Editing a minibinder against a Bet v I/major latex protein domain

Target, a Bet v I/major latex protein domain-containing protein from Caesalpinioideae: MVSTLEEDLELKTSAVKFLEIFATRTYELATISPDIIQSLQITSGDWGTVGFTFLVHYTVDGVPQVAKEVVESINLIDLSITFRVIEGDLLDVYNSFRFLLKLTPNILSGSVLHWTLEYEKPSNDTPDPTSLMKEVIQVSKDVDAFVGSLI

Starting minibinder, 71 residues: NSSSAGLPEETQLQYFKAVVAPFLKVREAAKKDPSIDTKKAMKDLRKDLESYAPNIPKTNPELQELLKKIQ

Co-folded model of the target and the binder:
Amino acid sequence: MVSTLEEDLELKTSAVKFLEIFATRTYELATISPDIIQSLQITSGDWGTVGFTFLVHYTVDGVPQVAKEVVESINLIDLSITFRVIEGDLLDVYNSFRFLLKLTPNILSGSVLHWTLEYEKPSNDTPDPTSLMKEVIQVSKDVDAFVGSLI
Amino acid sequence: NSSSAGLPEETQLQYFKAVVAPFLKVREAAKKDPSIDTKKAMKDLRKDLESYAPNIPKTNPELQELLKKIQ
């Protein structure tokens, strides 16, 4: 059974400028949010191209983690990106795991960020990834601050 | 000092199209509500052209269509 965890965040920056960091400048995440993302290295494909893969070392609740992810889709009409976990610590806990990013531009300024974590639990006793979502939201706040400072 | 110049021309165009769409909505709204000021939105859009499509030739027909829509 597929489970989801959803969280919204109000951003000061435009949807496209925020999305660009995750889609094409993903390596910047380790510089932008180093307390959470320690390294992010491309493993196949080219940055910004659908299907590229990367290896990320990150921290959740002070515990080092690793994941290899593929960018499954980038949709510039819907302003969405899907990252699928293909290897790493999350797949020791879940049978499948995806991060879904979507942005909704505000008319005046800024945007709303929608994160969905989509995961398959091997049993009903498997916990929801609430600590991971907390870190995802903090990375997003750090990116918003970083993009806003580039004026 | 980072630049989107390393991205394919088609990808640069896709990003610029993504920022043009919300601007067109603001302009349509401004036709009905004179209190909506499009000058800042147009200024921001010109900066976005430089950021997302810096290497697209001015003769590119898809770029020309987008530029026509905004002016």

The site centres on a target helix carrying Val16, Lys17, Glu20 and Thr24, a mix of nonpolar, charged and polar surface. In the starting binder, Leu7 reaches it from the N-terminal loop, Tyr15 and Val19 from helix 1, and Asp48 and Tyr52 from helix 2. All structures and outcomes here are computed, and none has been tested experimentally.

1. D48Y and Y52V, both in helix 2, are predicted to be very damaging. Asp48 forms a salt bridge with target Lys17, while Tyr52 lies against target Val16 and Glu20 and hydrogen-bonds to the latter. Tyrosine lacks the charge and valine the reach, so either edit could explain why the variant has no reliable placement.

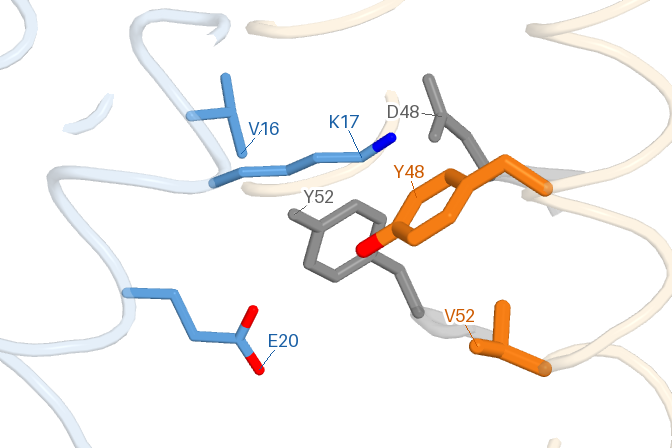
D48Y and Y52V laid onto the earlier pose near target Val16, Lys17 and Glu20, with old side chains gray, new ones orange and target residues blue. Throughout, dashed lines are the polar contacts of just the one model drawn; the text follows the consensus of the predictions, so the two can differ.

2. L7A, in the N-terminal loop, makes the modelled interaction much weaker. Leu7 rests on target Thr24, and with alanine the binding mode becomes uncertain. A methyl group is probably too short to anchor the loop there.

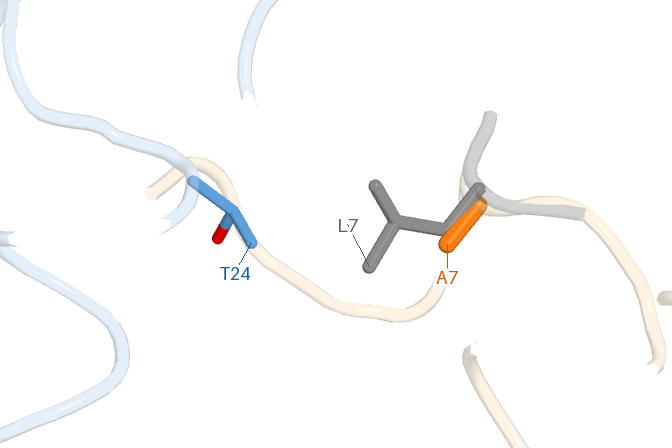
L7A laid onto the earlier pose, with target Thr24.

3. Y15F with Y52M has a strongly negative predicted effect. Tyr15 covers target Leu19, Glu20, Thr24 and Leu76. Both tyrosines lose their hydroxyls, including the one bonded to target Glu20, and position 52 also loses its ring. No convincing complex emerges, and the edits' shares cannot be separated here.

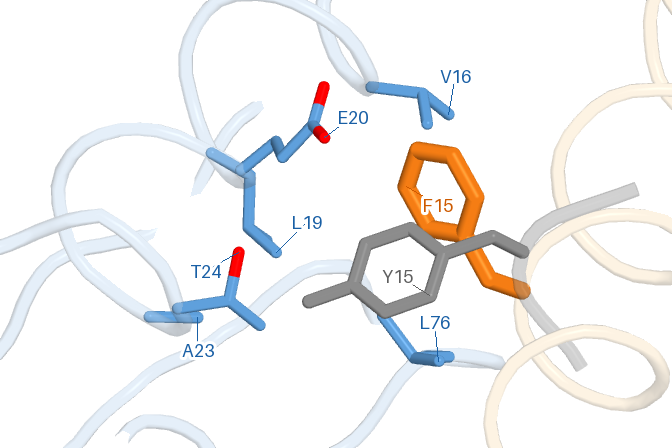
Y15F laid onto the earlier pose, with target Val16, Leu19, Glu20, Ala23, Thr24 and Leu76.

4. M42L, in helix 2, underperforms in silico. Met42 has no consistent contact with the target, yet the leucine variant cannot be placed with confidence. The contacts do not explain this, though a branched side chain might disturb the binder's own packing.

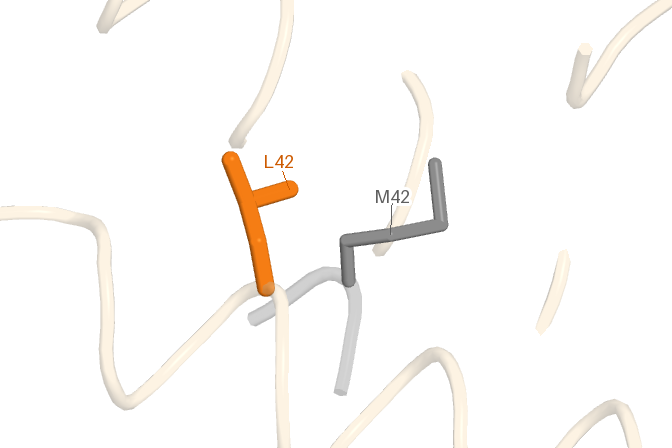
M42L laid onto the earlier pose, with no target residue close enough to draw.

5. V19L, in helix 1, is predicted to be tolerated, with no real change. Leucine sits on target Val16 just as valine does, suggesting that this nonpolar contact accepts either size. Binder Ala18 gains contact with Val16 while Tyr52 loses it. The starting design remains the running best.

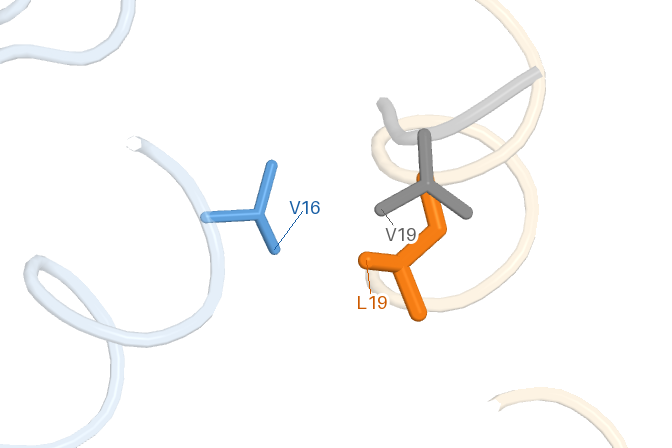
V19L with target Val16.

6. With S2V and D48Q, predicted affinity is far lower. Loop residue Ser2 has no lasting target contact, whereas Asp48 pairs with target Lys17, a salt bridge that neutral glutamine cannot make. That loss may be why the pose becomes unreliable, but the loop edit could also contribute.

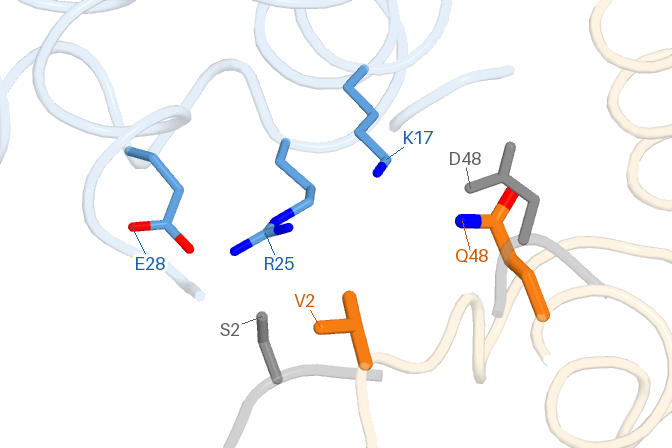
S2V and D48Q laid onto the earlier pose, with target Lys17, Arg25 and Glu28.

7. Y52R alone greatly weakens the modelled interaction. Arginine could in principle pair with target Glu20, but it gives up the ring that covers Val16 and Glu20 and brings positive charge near target Lys17. No dependable pose results. Tyrosine's combination of flat surface and hydroxyl seems better suited to this spot.

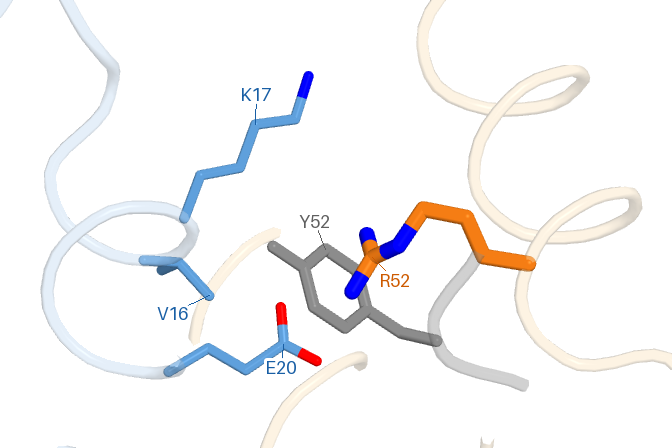
Y52R laid onto the earlier pose, with target Val16, Lys17 and Glu20.

8. L7I together with Y15V underperforms badly in silico. Isoleucine moves the branch point of the side chain touching target Thr24, and valine replaces the broad ring reaching from Glu20 to Leu76. The variant has no clear binding mode, and this trial cannot say whether isoleucine alone is acceptable.

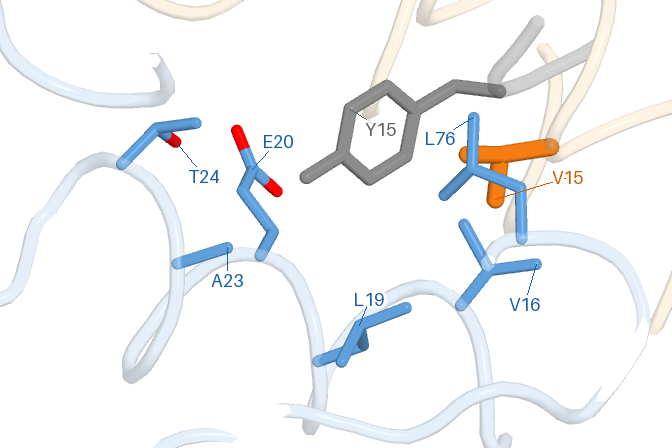
Y15V with target Val16, Leu19, Glu20, Ala23, Thr24 and Leu76.

9. S3P, in the N-terminal loop, is predicted to be advantageous. Ser3 makes no persistent contact, but proline settles against target Glu20. Its ring offers nonpolar surface and restricts the backbone, which may steady the loop. Binder Ala18 also meets target Val16, and Ala41 meets target Leu108. This becomes the running best.

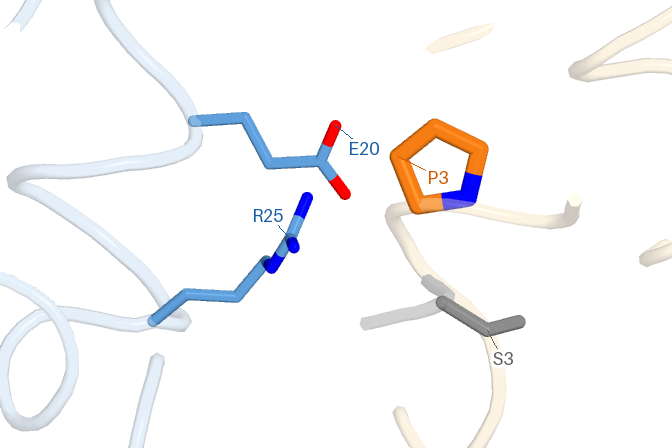
S3P with the old binder laid onto the new pose, beside target Glu20 and Arg25.

10. For Q14I, in helix 1, the predicted effect is sharply negative. Gln14 leans on target Leu76, so a hydrophobic replacement looks reasonable, yet the model no longer places the binder reliably. Isoleucine is shorter and branches next to the backbone, so it may fit both the helix and this contact poorly.

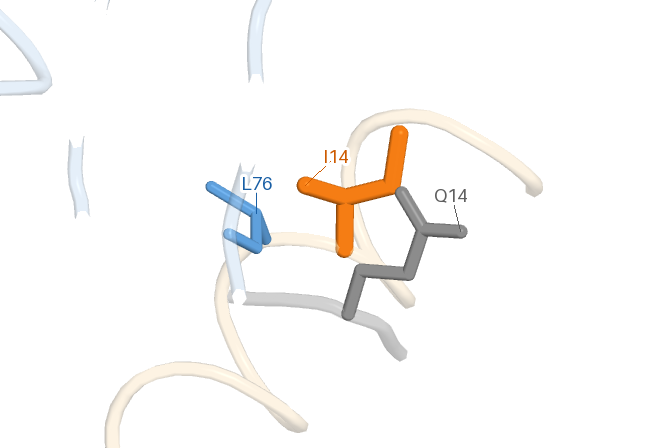
Q14I with target Leu76.

11. Y15F, now on its own, gives lower predicted affinity. Phenylalanine keeps the tyrosine's packing on target Val16, Glu20, Thr24 and Leu76. Elsewhere, binder Asp48 trades its salt bridge to target Lys17 for packing there and a hydrogen bond to Ser14, while binder Ser51 bonds to Lys17. The hydroxyl appears to matter, although the ring's contacts do not show why.

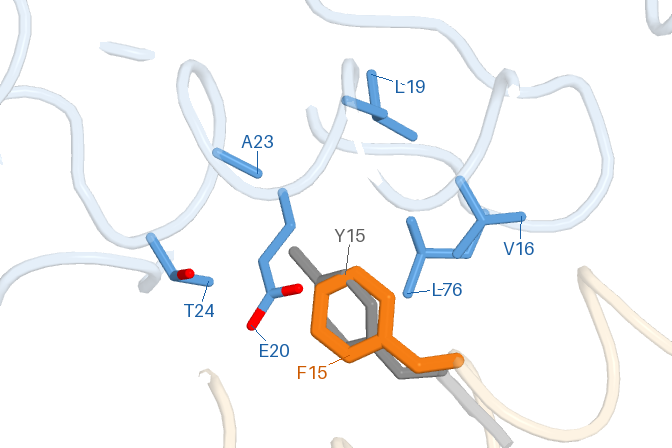
Y15F with target Val16, Leu19, Glu20, Ala23, Thr24 and Leu76.

12. S2N with A41K outperforms the running best by a wide margin in silico. Ala41, in helix 2, touches only target Leu108. Lysine lies along Ile107 and Leu108 and hydrogen-bonds to the backbone of Asn106 and Gly110, as suits a long carbon chain ending in an amine. Asn2 just grazes target Lys17, but binder Pro3 gains target Arg25 and Leu150, and binder Ser4 bonds to Lys17. The Asp48 salt bridge and Tyr52's contact with target Val16 are lost. Neither edit can claim the gain alone, and both carry forward.

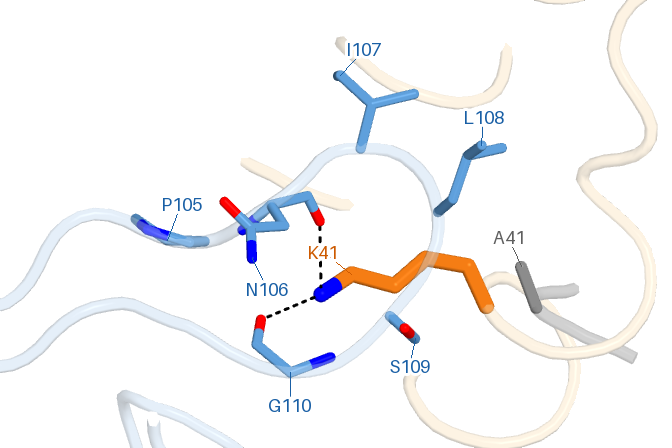
A41K with the target loop region from Pro105 to Gly110.

13. P22I, in helix 1, makes the modelled interaction stronger. Pro22 has no regular target contact, whereas isoleucine reaches target Pro105, and binder Tyr52 regains Val16. The added hydrophobic contact is a likely cause, and restoring a backbone NH may also help the helix. The edit joins the running best.

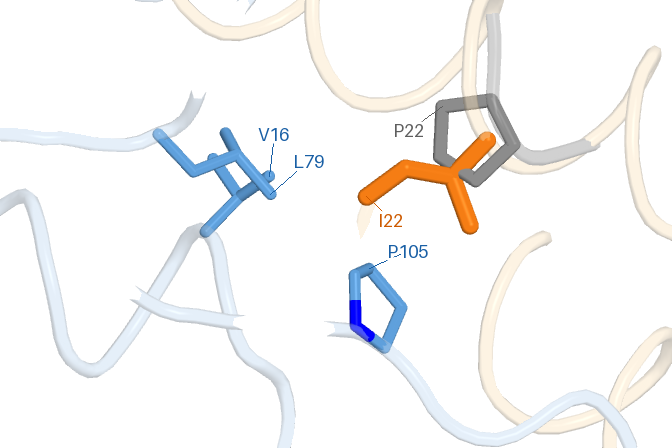
P22I with target Val16, Leu79 and Pro105.

14. S4Y, in the N-terminal loop, is predicted to be severely damaging. Ser4 hydrogen-bonds to target Lys17 and Glu20. Tyrosine holds no stable contact, and binder Pro3 loses target Arg25. Both side chains have a hydroxyl, but tyrosine's probably sits too far from the backbone to serve the same partners.

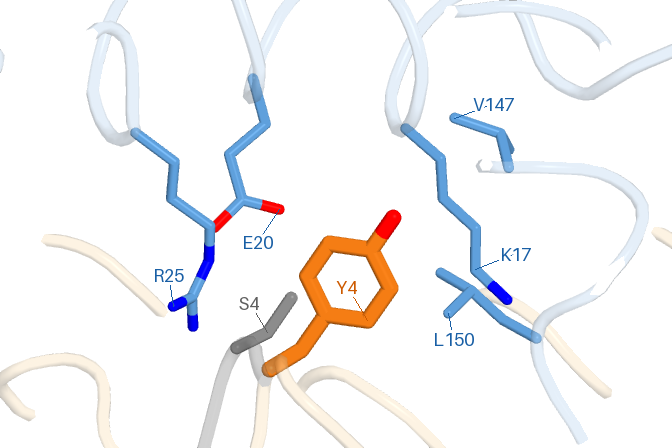
S4Y with target Lys17, Glu20, Arg25, Val147 and Leu150.

15. K41A leaves predicted affinity about the same. Alanine gives up lysine's bonds to target Asn106 and Gly110 and its packing on Ile107, but keeps touching Leu108 and forms a backbone-to-backbone hydrogen bond with it. Binder Lys40 picks up target Ser109, while Leu7 loses Thr24. Lysine therefore looks dispensable in this background, which cautions against crediting it with the gain in trial 12. The running best keeps Lys41.

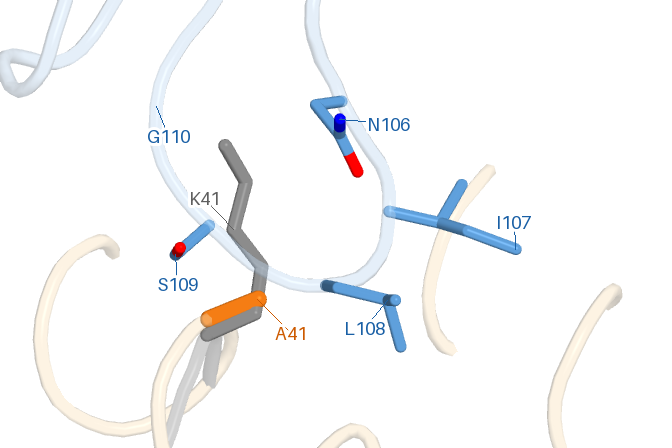
K41A with target Asn106, Ile107, Leu108, Ser109 and Gly110.

16. Y15V by itself has a large negative predicted effect. In the running best, Tyr15 spans target Val16, Glu20, Thr24 and Leu76 and hydrogen-bonds to Thr24. Valine leaves the binder without a credible pose. Alongside the milder loss with phenylalanine, this suggests that the ring does much of the work and the hydroxyl adds to it.

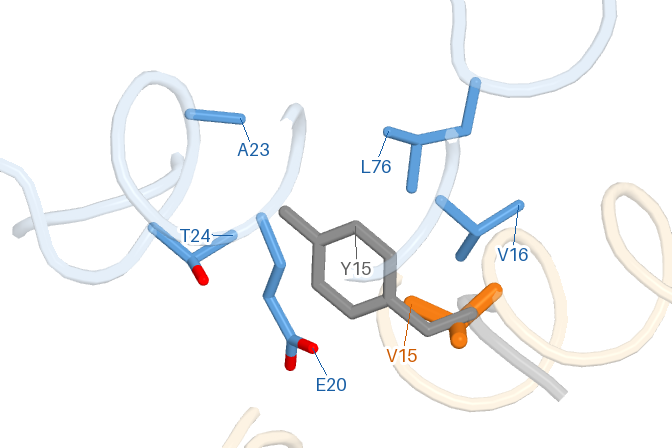
Y15V with target Val16, Glu20, Ala23, Thr24 and Leu76.

The best design overall comes from trial 13 and carries S2N, S3P, P22I and A41K. It far outperforms the start in silico, with a confidently modelled interface.

Final sequence: NNPSAGLPEETQLQYFKAVVAIFLKVREAAKKDPSIDTKKKMKDLRKDLESYAPNIPKTNPELQELLKKIQ

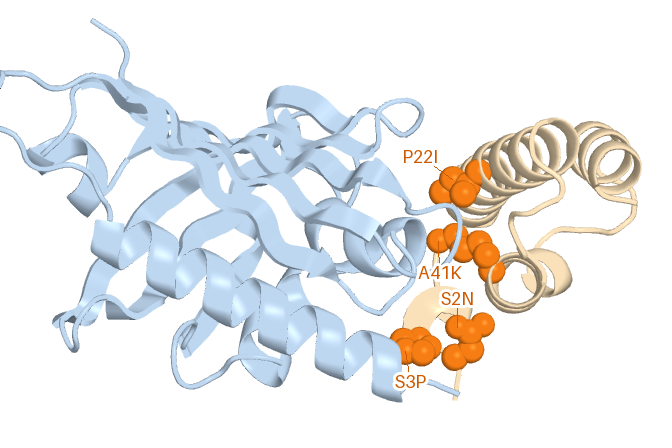
The whole final complex, with the target pale blue, the binder pale orange and side chains that differ from the start as orange spheres.

Against the target's helix, the predictions favor tyrosines at binder positions 15 and 52, each supplying a broad ring and a hydroxyl, for Thr24 and Glu20 respectively. Target Val16 takes nonpolar contact from Ala18 and from either valine or leucine at 19. In the binder's loop, they favor proline at 3, a small hydrogen-bonding serine at 4 for target Lys17 and Glu20, and leucine at 7. Binder Asp48 and Ser51 offer polar partners to target Ser14 and Lys17, although the original salt bridge does not appear essential.

Around target Pro105 to Gly110, the predictions favor hydrophobic isoleucine at binder position 22 and accept lysine or alanine at 41. Binder Val26 and Ala29 also cover target Ile107, but are untested. The changes to avoid, on this computed evidence, are shrinking Leu7 or Tyr15, removing the Tyr15 hydroxyl, putting arginine at 52 or a bulky ring at 4, and introducing isoleucine at 14 or leucine at 42.